# Side-chain swaps in a minibinder against an Xre-like antitoxin domain

The target was an antitoxin Xre-like helix-turn-helix domain-containing protein from Alphaproteobacteria, possibly a single domain of it. Its site was largely helical, with nonpolar side chains bordered by lysines, arginines and the amino terminus.

Target sequence: MAGTAAKAYARIAAAWRLRNEEAAGLIDVSPRTWARMKAGNWSGRLSKDQLLRISGVTGLYKALHLYFSDPLADEWVGLANAGQSFGGQTPKDVMIGSGLPAILQTRDYVDALRGGV

Starting binder, 94 residues: MSLLARFIEAFKAVIKALADAVDDQGDDEEARFWVRYLEDFAVILELVKEESDESEDEEIIERLMYTIENGILDDMPPSFRRALRRLFRYFRSQ

Co-folded model of the target and the binder:
């Protein structure tokens, strides 16, 4: 299996039921690279930005499972959210569109929900 | 305990020591960021361990160490680099 980080990400992408283009865009890899990662045929390097994205996505995944019960923990990123950070978009679309800063902000947002609002 | 479980335990212990040192030396947003980054990588290992066989442990660990060393290690504070290199050296000498 190529890359321990890539294996963890593929599990998260599957759990969130991301389309292939969404999964590739979330961590800024080409569709071809994503297909190889998903299939276990990829052994290349990830950039610093890509590694940080996977790290933040993994942290978000854990935070969601600590705060929400199933199935919402896996569905949440696909639900339109009226909160200030999301403006009626889904969290996954905001993260794909705005990249690493949005991934980290979303992770921190969910972390803060456990501490009470 | 399996080899991967021992690595995860040691990795988390290093993260805790780094986090304690950051707290003792005052607030440092950059250092705090790297503590959280490493915590997220511990979660990566836990997720992979849940779906792996013990025969894969050496490869899982080596792939993680390689990824950190060649992807991000040089951007971390010197104390983080030293602690991680010491940990990685230990597990490679096993």
């Amino acid at each position: 299996m190529a890359g321990t980080a890539a294996k963890a990400y593929a599990r998260i992408a599957a759990a969130w039921r991301l389309r292939n283009e969404e999964a590739a865009g979330l961590i800024d890899v080409s569709p071809r690279t994503w297909a190889r990662m998903k299939a276990g045929n990829w052994s290349g390097r990830l950039s610093k930005d890509q590694l940080l994205r996977i790290s933040g996505v993994t942290g978000l995944y854990k935070a969601l499972h600590l705060y929400f019960s199933d199935p919402l923990a896996d569905e949440w990123v696909g639900l339109a959210n009226a909160g200030q950070s999301f403006g009626g978009q889904t969290p996954k679309d905001v993260m794909i569109g705005s990249g690493l800063p949005a991934i980290l902000q979303t992770r921190d947002y969910v972390d803060a929900l456990r501490g009470g609002v | 305990m399996s080899l991967l479980a021992r690595f995860i335990e040691a990795f988390k212990a290093v993260i805790k020591a780094l986090a304690d040192a950051v707290d003792d030396q005052g607030d440092d947003e950059e250092a705090r960021f790297w503590v959280r980054y490493l915590e997220d990588f511990a979660v990566i290992l836990e997720l992979v361990k849940e779906e792996s066989d013990e025969s894969e442990d050496e490869e899982i660990i080596e792939r993680l160490m390689y990824t950190i060393e060649n992807g991000i290690l040089d951007d971390m504070p010197p104390s983080f680099r030293r602690a991680l290199r010491r940990l990685f050296r230990y597990f490679r000498s096993q």

Every complex described here was a computed model, and every outcome a prediction rather than a measurement. Each variant was made from the running best and compared with it; all swaps were in the binder.

## p.Leu47Glu/p.Glu51Lys

In binder helix 2, Leu47 touched target Ile12 and Tyr61 and made a backbone hydrogen bond to target Arg11, with which Glu51 formed a salt bridge. The pair was predicted to weaken binding greatly. The binder adopted a different pose, leaving Glu47 without a steady partner and Lys51 against target Gly115. Charging a nonpolar contact was a plausible cause, although this variant did not separate the swaps.

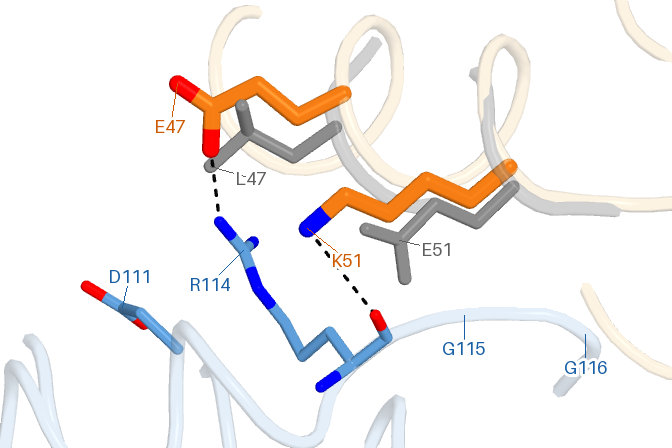
p.Leu47Glu/p.Glu51Lys near target Asp111, Arg114, Gly115 and Gly116 (blue), with the old binder overlaid on the new pose, old side chains gray and new ones orange. The close-ups each come from a single predicted structure, whose polar contacts are dashed; only those that persist from model to model count as bonds in the text.

## p.Ile60His

Ile60, in binder helix 3, made a backbone hydrogen bond to target Thr4. The variant was predicted to bind far more weakly. Histidine also hydrogen-bonded to Thr4, but binder Val48 lost target Lys7 and Ala8, and binder Ile72 lost target Lys48. The ring may have disturbed the fit of both helices.

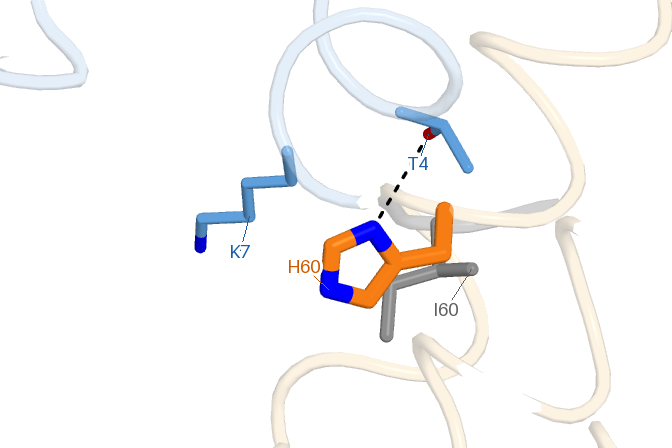
p.Ile60His beside target Thr4 and Lys7.

## p.Val43Phe

Val43, in binder helix 2, rested against target Thr58 and Lys62. The swap was predicted to strengthen binding and was carried forward. Phenylalanine kept both contacts and reached target Tyr61, probably covering more nonpolar surface.

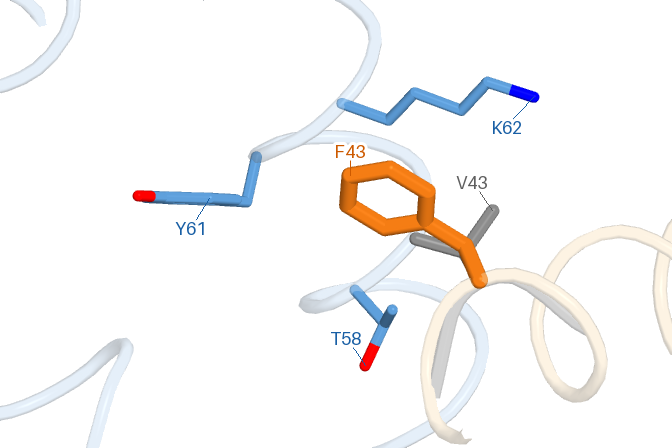
p.Val43Phe with target Thr58, Tyr61 and Lys62.

## p.Glu50Trp/p.Asn70Glu

Binder Glu50 (helix 2) formed a salt bridge with target Arg11, while Asn70 (helix 3) grazed target Arg45. The predicted effect was negative. Glu70 paired with Arg45, but Trp50 found no lasting contact. The new bridge apparently did not offset the lost one or the cost of a possibly exposed tryptophan.

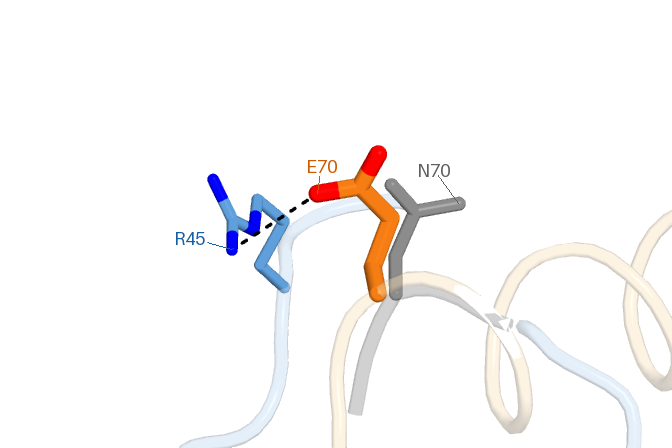
p.Asn70Glu beside target Arg45.

## p.Arg63Val

Arg63, in binder helix 3, lay against target Gly3. Valine was predicted to destabilize the complex. It touched target Met1, Ala2 and Gly3, but a nonpolar side chain may have been a poor partner for the exposed backbone at the start of a helix.

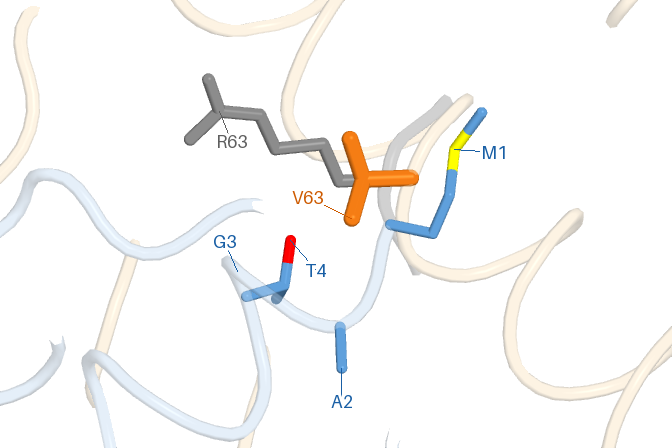
p.Arg63Val with target Met1 through Thr4.

## p.Glu56Trp

Binder Glu56, in helix 3, had marginal contact with target Lys7. Much weaker binding was predicted. Tryptophan reached target Met1, and binder Ser52 gained a hydrogen bond to Lys7. These contacts did not explain the decline, though removing an acid near a basic surface may have contributed.

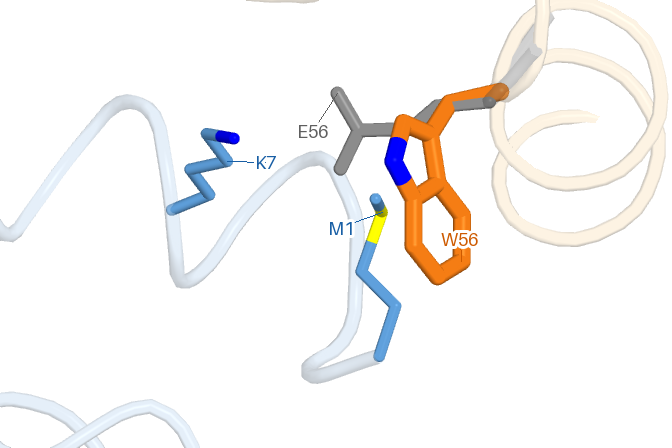
p.Glu56Trp near target Met1 and Lys7.

## p.Phe43Tyr/p.Arg63Asp

Binder Phe43 contacted target Thr58, Tyr61 and Lys62, and binder Arg63 touched target Gly3. This variant was predicted to bind far more tightly and became the running best. Tyr43 kept the same neighbors, while Asp63 hydrogen-bonded to the backbone of target Gly3 and Thr4 and to the Thr4 side chain. Binder Ile60 lost its bond to Thr4. Aspartate suits the free amide groups at a helix start, so capping was a likely contribution, although the swaps came together.

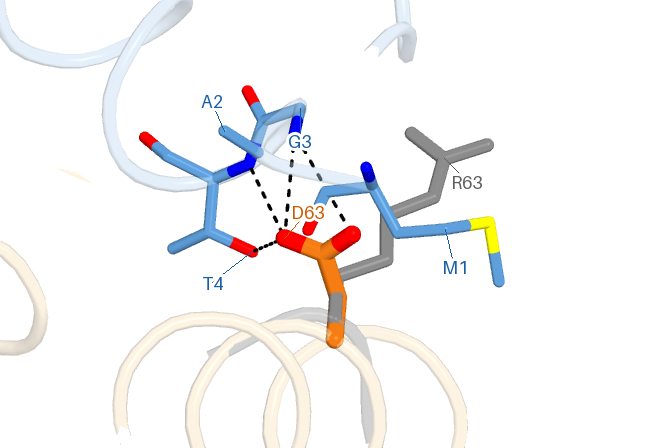
p.Arg63Asp with target Met1 through Thr4.

## p.Tyr43Val/p.Tyr66Glu

Binder Tyr43 lay across target Thr58, Tyr61 and Lys62, and binder Tyr66 (helix 3) touched target Met1. Predicted binding was essentially unchanged, and neither swap was kept. Val43 lost Tyr61 and Glu66 had no stable partner, while binder Arg36 gained a salt bridge to target Asp111. A ring at position 43 thus seemed dispensable here, unless the other changes masked its loss.

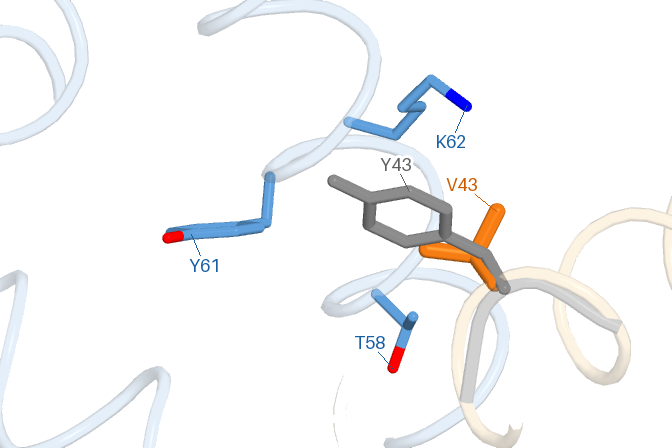
p.Tyr43Val with target Thr58, Tyr61 and Lys62.

## p.Tyr37Val

Tyr37, in binder helix 2, contacted target Leu52 and Ser55. The swap was predicted to stabilize the complex and joined the running best. Valine retained only Leu52, which binder Trp34 now reached as well. Binder Arg36 paired with target Asp111, and binder Asp75 settled against target Lys48, whereas binder Phe41 and Leu47 drew away from target Ser55 and Tyr61, respectively. The smaller side chain may have let its neighbors seat better.

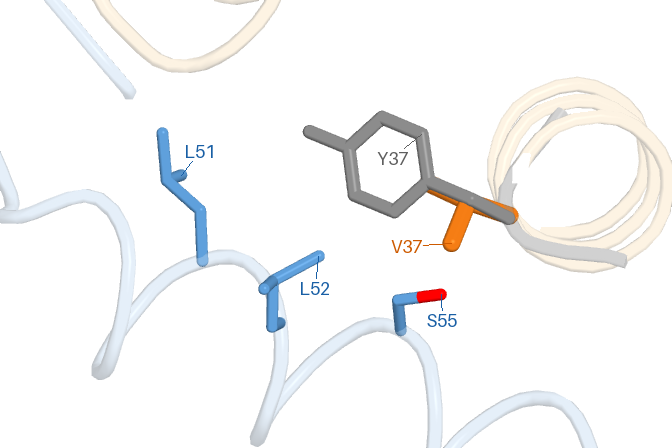
p.Tyr37Val beside target Leu51, Leu52 and Ser55.

## p.Glu51Arg

Binder Glu51 formed a salt bridge with target Arg11. The predicted effect of reversing its charge was neutral. Arginine lay against Arg11 despite their like charges, and binder Val48 lost target Lys7. The bridge was probably worth little, as is common near solvent.

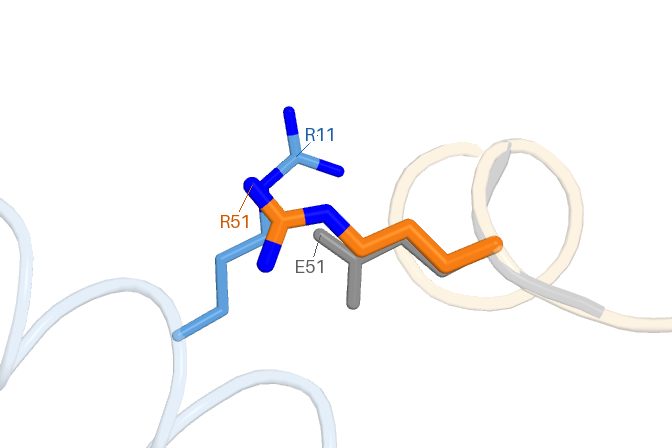
p.Glu51Arg beside target Arg11.

## p.Phe41Ser

Phe41, in binder helix 2, only brushed target Ser55. The variant was predicted to bind about as tightly as the running best. Serine made no persistent contact, and binder Ile44 and Val48 lost target Ala5 and Lys7, respectively. The ring appeared to add little to the interface.

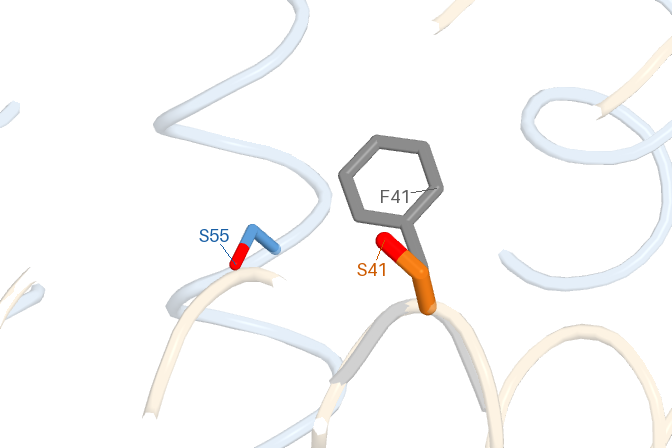
p.Phe41Ser near target Ser55.

## p.Phe33Val/p.Glu50Phe

In binder helix 2, Phe33 touched target Leu52 and Glu50 paired with target Arg11. No appreciable change in binding was predicted. Val33 had no steady contact and Phe50 merely skimmed Arg11, suggesting that both original interactions were expendable. Loss of the Glu50 bridge alone was therefore unlikely to explain the earlier result with p.Glu50Trp/p.Asn70Glu.

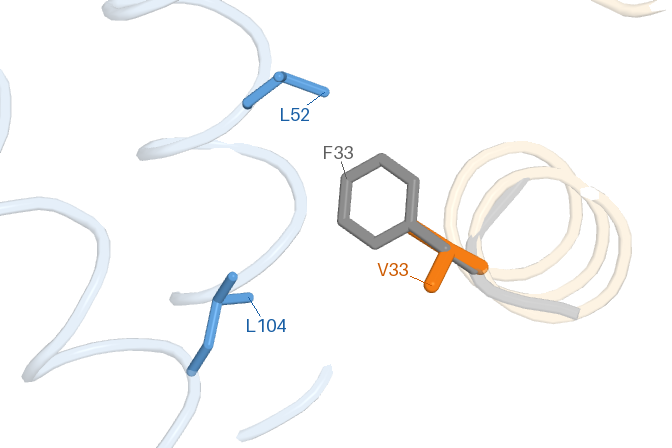
p.Phe33Val near target Leu52 and Leu104.

## p.Glu51Lys

In the running best, Glu51 still bridged to target Arg11. Lysine was predicted to leave binding much as it was. It hardly reached Arg11, and binder Val48 lost target Lys7. This tolerance pointed to p.Leu47Glu as the damaging swap in the first variant, although the backgrounds differed.

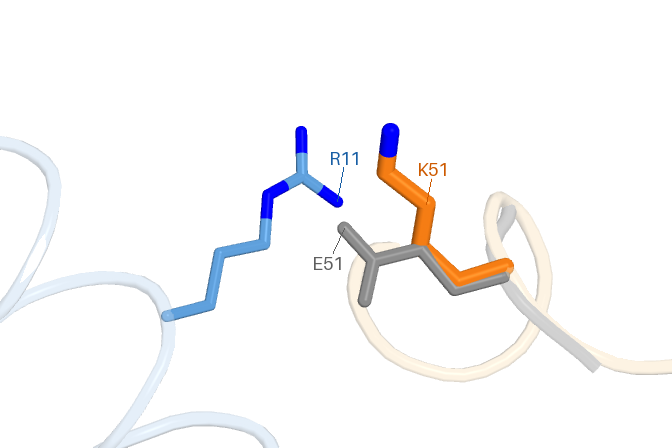
p.Glu51Lys beside target Arg11.

## p.Ile44Leu

Ile44, in binder helix 2, sat among target Thr4, Ala5, Ala8 and Thr58. The complex was predicted to be about equally stable. Leucine kept all but Thr58, target Tyr61 exchanged binder Tyr43 for Leu47, and binder Val48 lost target Lys7. Small adjustments apparently accommodated an aliphatic side chain of equal size.

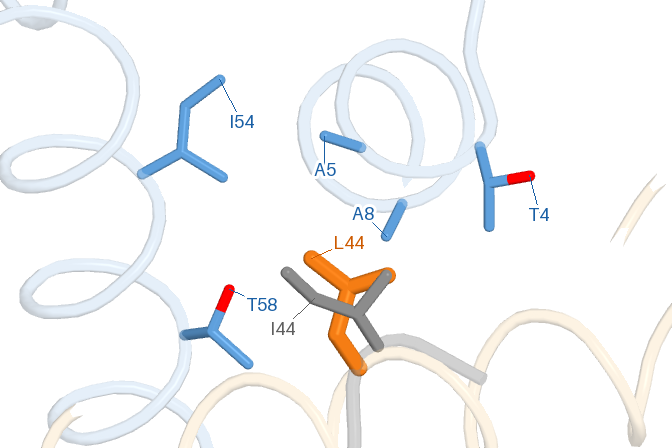
p.Ile44Leu among target Thr4, Ala5, Ala8, Ile54 and Thr58.

## p.Asp63Thr

Binder Asp63 touched target Met1, Ala2 and Gly3 and hydrogen-bonded to Gly3 and Thr4. The predicted effect was negligible. Threonine contacted the same stretch without those bonds, while binder Leu47 gained target Arg11 and Tyr61, and binder Glu56 paired with target Lys7. These gains may have compensated, and a negative charge at position 63 did not seem essential.

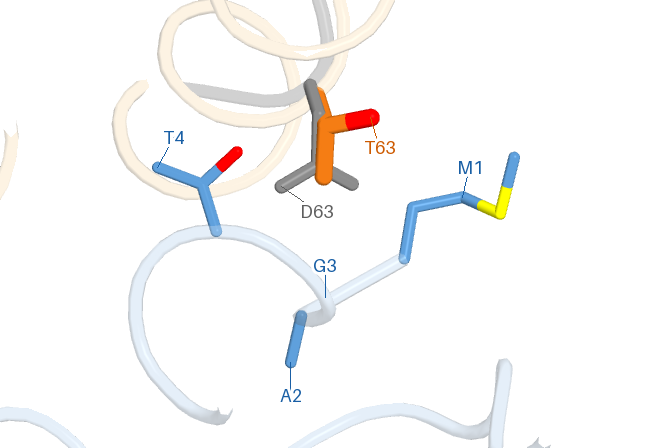
p.Asp63Thr with target Met1 through Thr4.

## p.Ile60Ala

Binder Ile60 again had its backbone hydrogen bond to target Thr4 in the running best. Alanine was predicted neither to strengthen nor to weaken binding. The bond persisted, binder Leu47 and Asp63 added contacts with target Arg11 and Thr4, respectively, and binder Val48 lost target Ala8. The position seemed to tolerate trimming far better than a histidine ring.

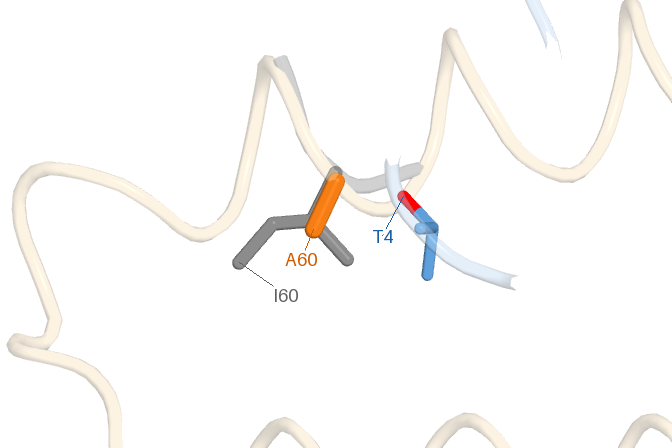
p.Ile60Ala beside target Thr4.

## p.Glu50Asp/p.Ile72Leu

Binder Glu50 paired with target Arg11, and binder Ile72 (helix 3) touched target Leu51. Predicted binding stayed about level. Asp50 preserved the bridge, Leu72 reached both Leu51 and Leu52 of the target, and binder Leu47 came against Arg11. Both swaps conserved side-chain chemistry, which probably explained the tolerance.

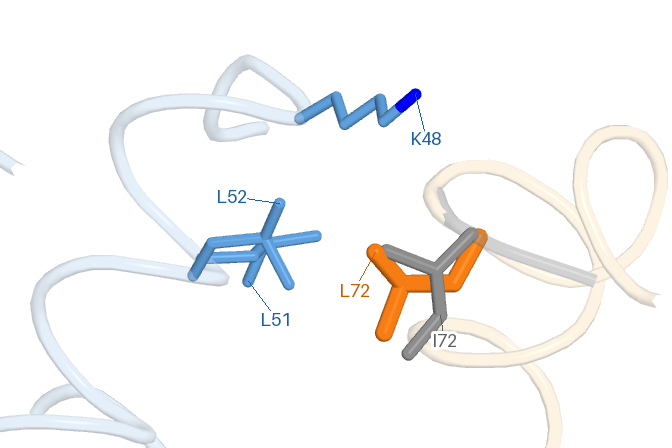
p.Ile72Leu with target Lys48, Leu51 and Leu52.

## p.Asp63Gln

Binder Asp63 lay along the target's amino terminus, hydrogen-bonded to Gly3 and Thr4. The variant was predicted to bind comparably. Glutamine touched Gly3 and kept the bonds to Thr4, while binder Leu47 regained target Tyr61. A neutral hydrogen-bond acceptor could apparently stand in for the acid.

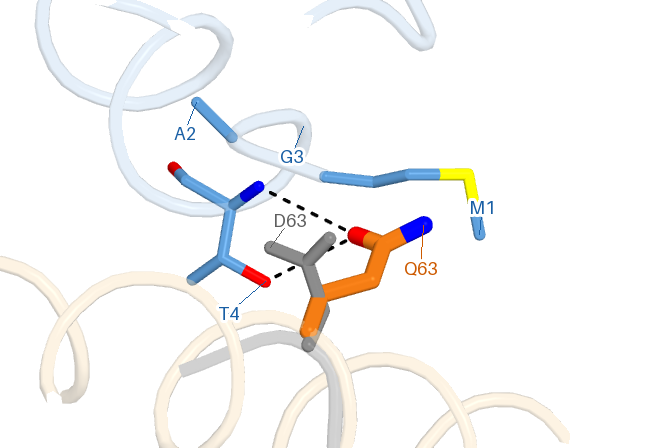
p.Asp63Gln with target Met1 through Thr4.

## p.Tyr37Val/p.Val43Tyr/p.Arg63Asp

No swap after p.Tyr37Val was carried forward. The overall best design differed from the start by Val37, Tyr43 and Asp63, and was predicted to bind far more tightly, with a confidently modeled interface.

Final sequence: MSLLARFIEAFKAVIKALADAVDDQGDDEEARFWVRVLEDFAYILELVKEESDESEDEEIIEDLMYTIENGILDDMPPSFRRALRRLFRYFRSQ

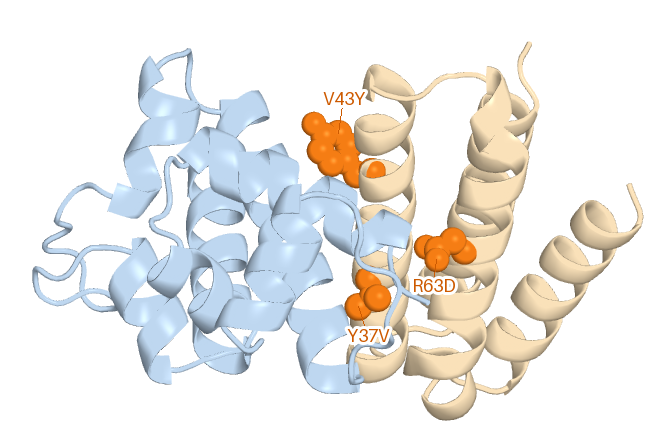
The final complex, with the target pale blue, the binder pale orange and the side chains that differ from the start as orange spheres.

The predictions favored a nonpolar face on binder helix 2, with Ile44, Leu47 and Val48 covering the target surface around Thr4, Ala8, Ile12 and Thr58. Leucine served equally at position 44, and valine was preferred to tyrosine at position 37, beside target Leu52. An aromatic ring at position 43 helped in one background but seemed optional in another. Binder Arg36, Asp40 and Asp75 supplied salt bridges whose importance went untested.

On helix 3, the predictions favored a polar residue without positive charge at position 63, facing target Gly3 and Thr4, where aspartate, threonine and glutamine fared alike. Binder positions 33, 41 and 51 were permissive, as was position 50 in most combinations. The predictions argued against histidine at 60, tryptophan at 56, valine at 63, tryptophan at 50 combined with glutamate at 70 and, by inference, an acid in place of Leu47.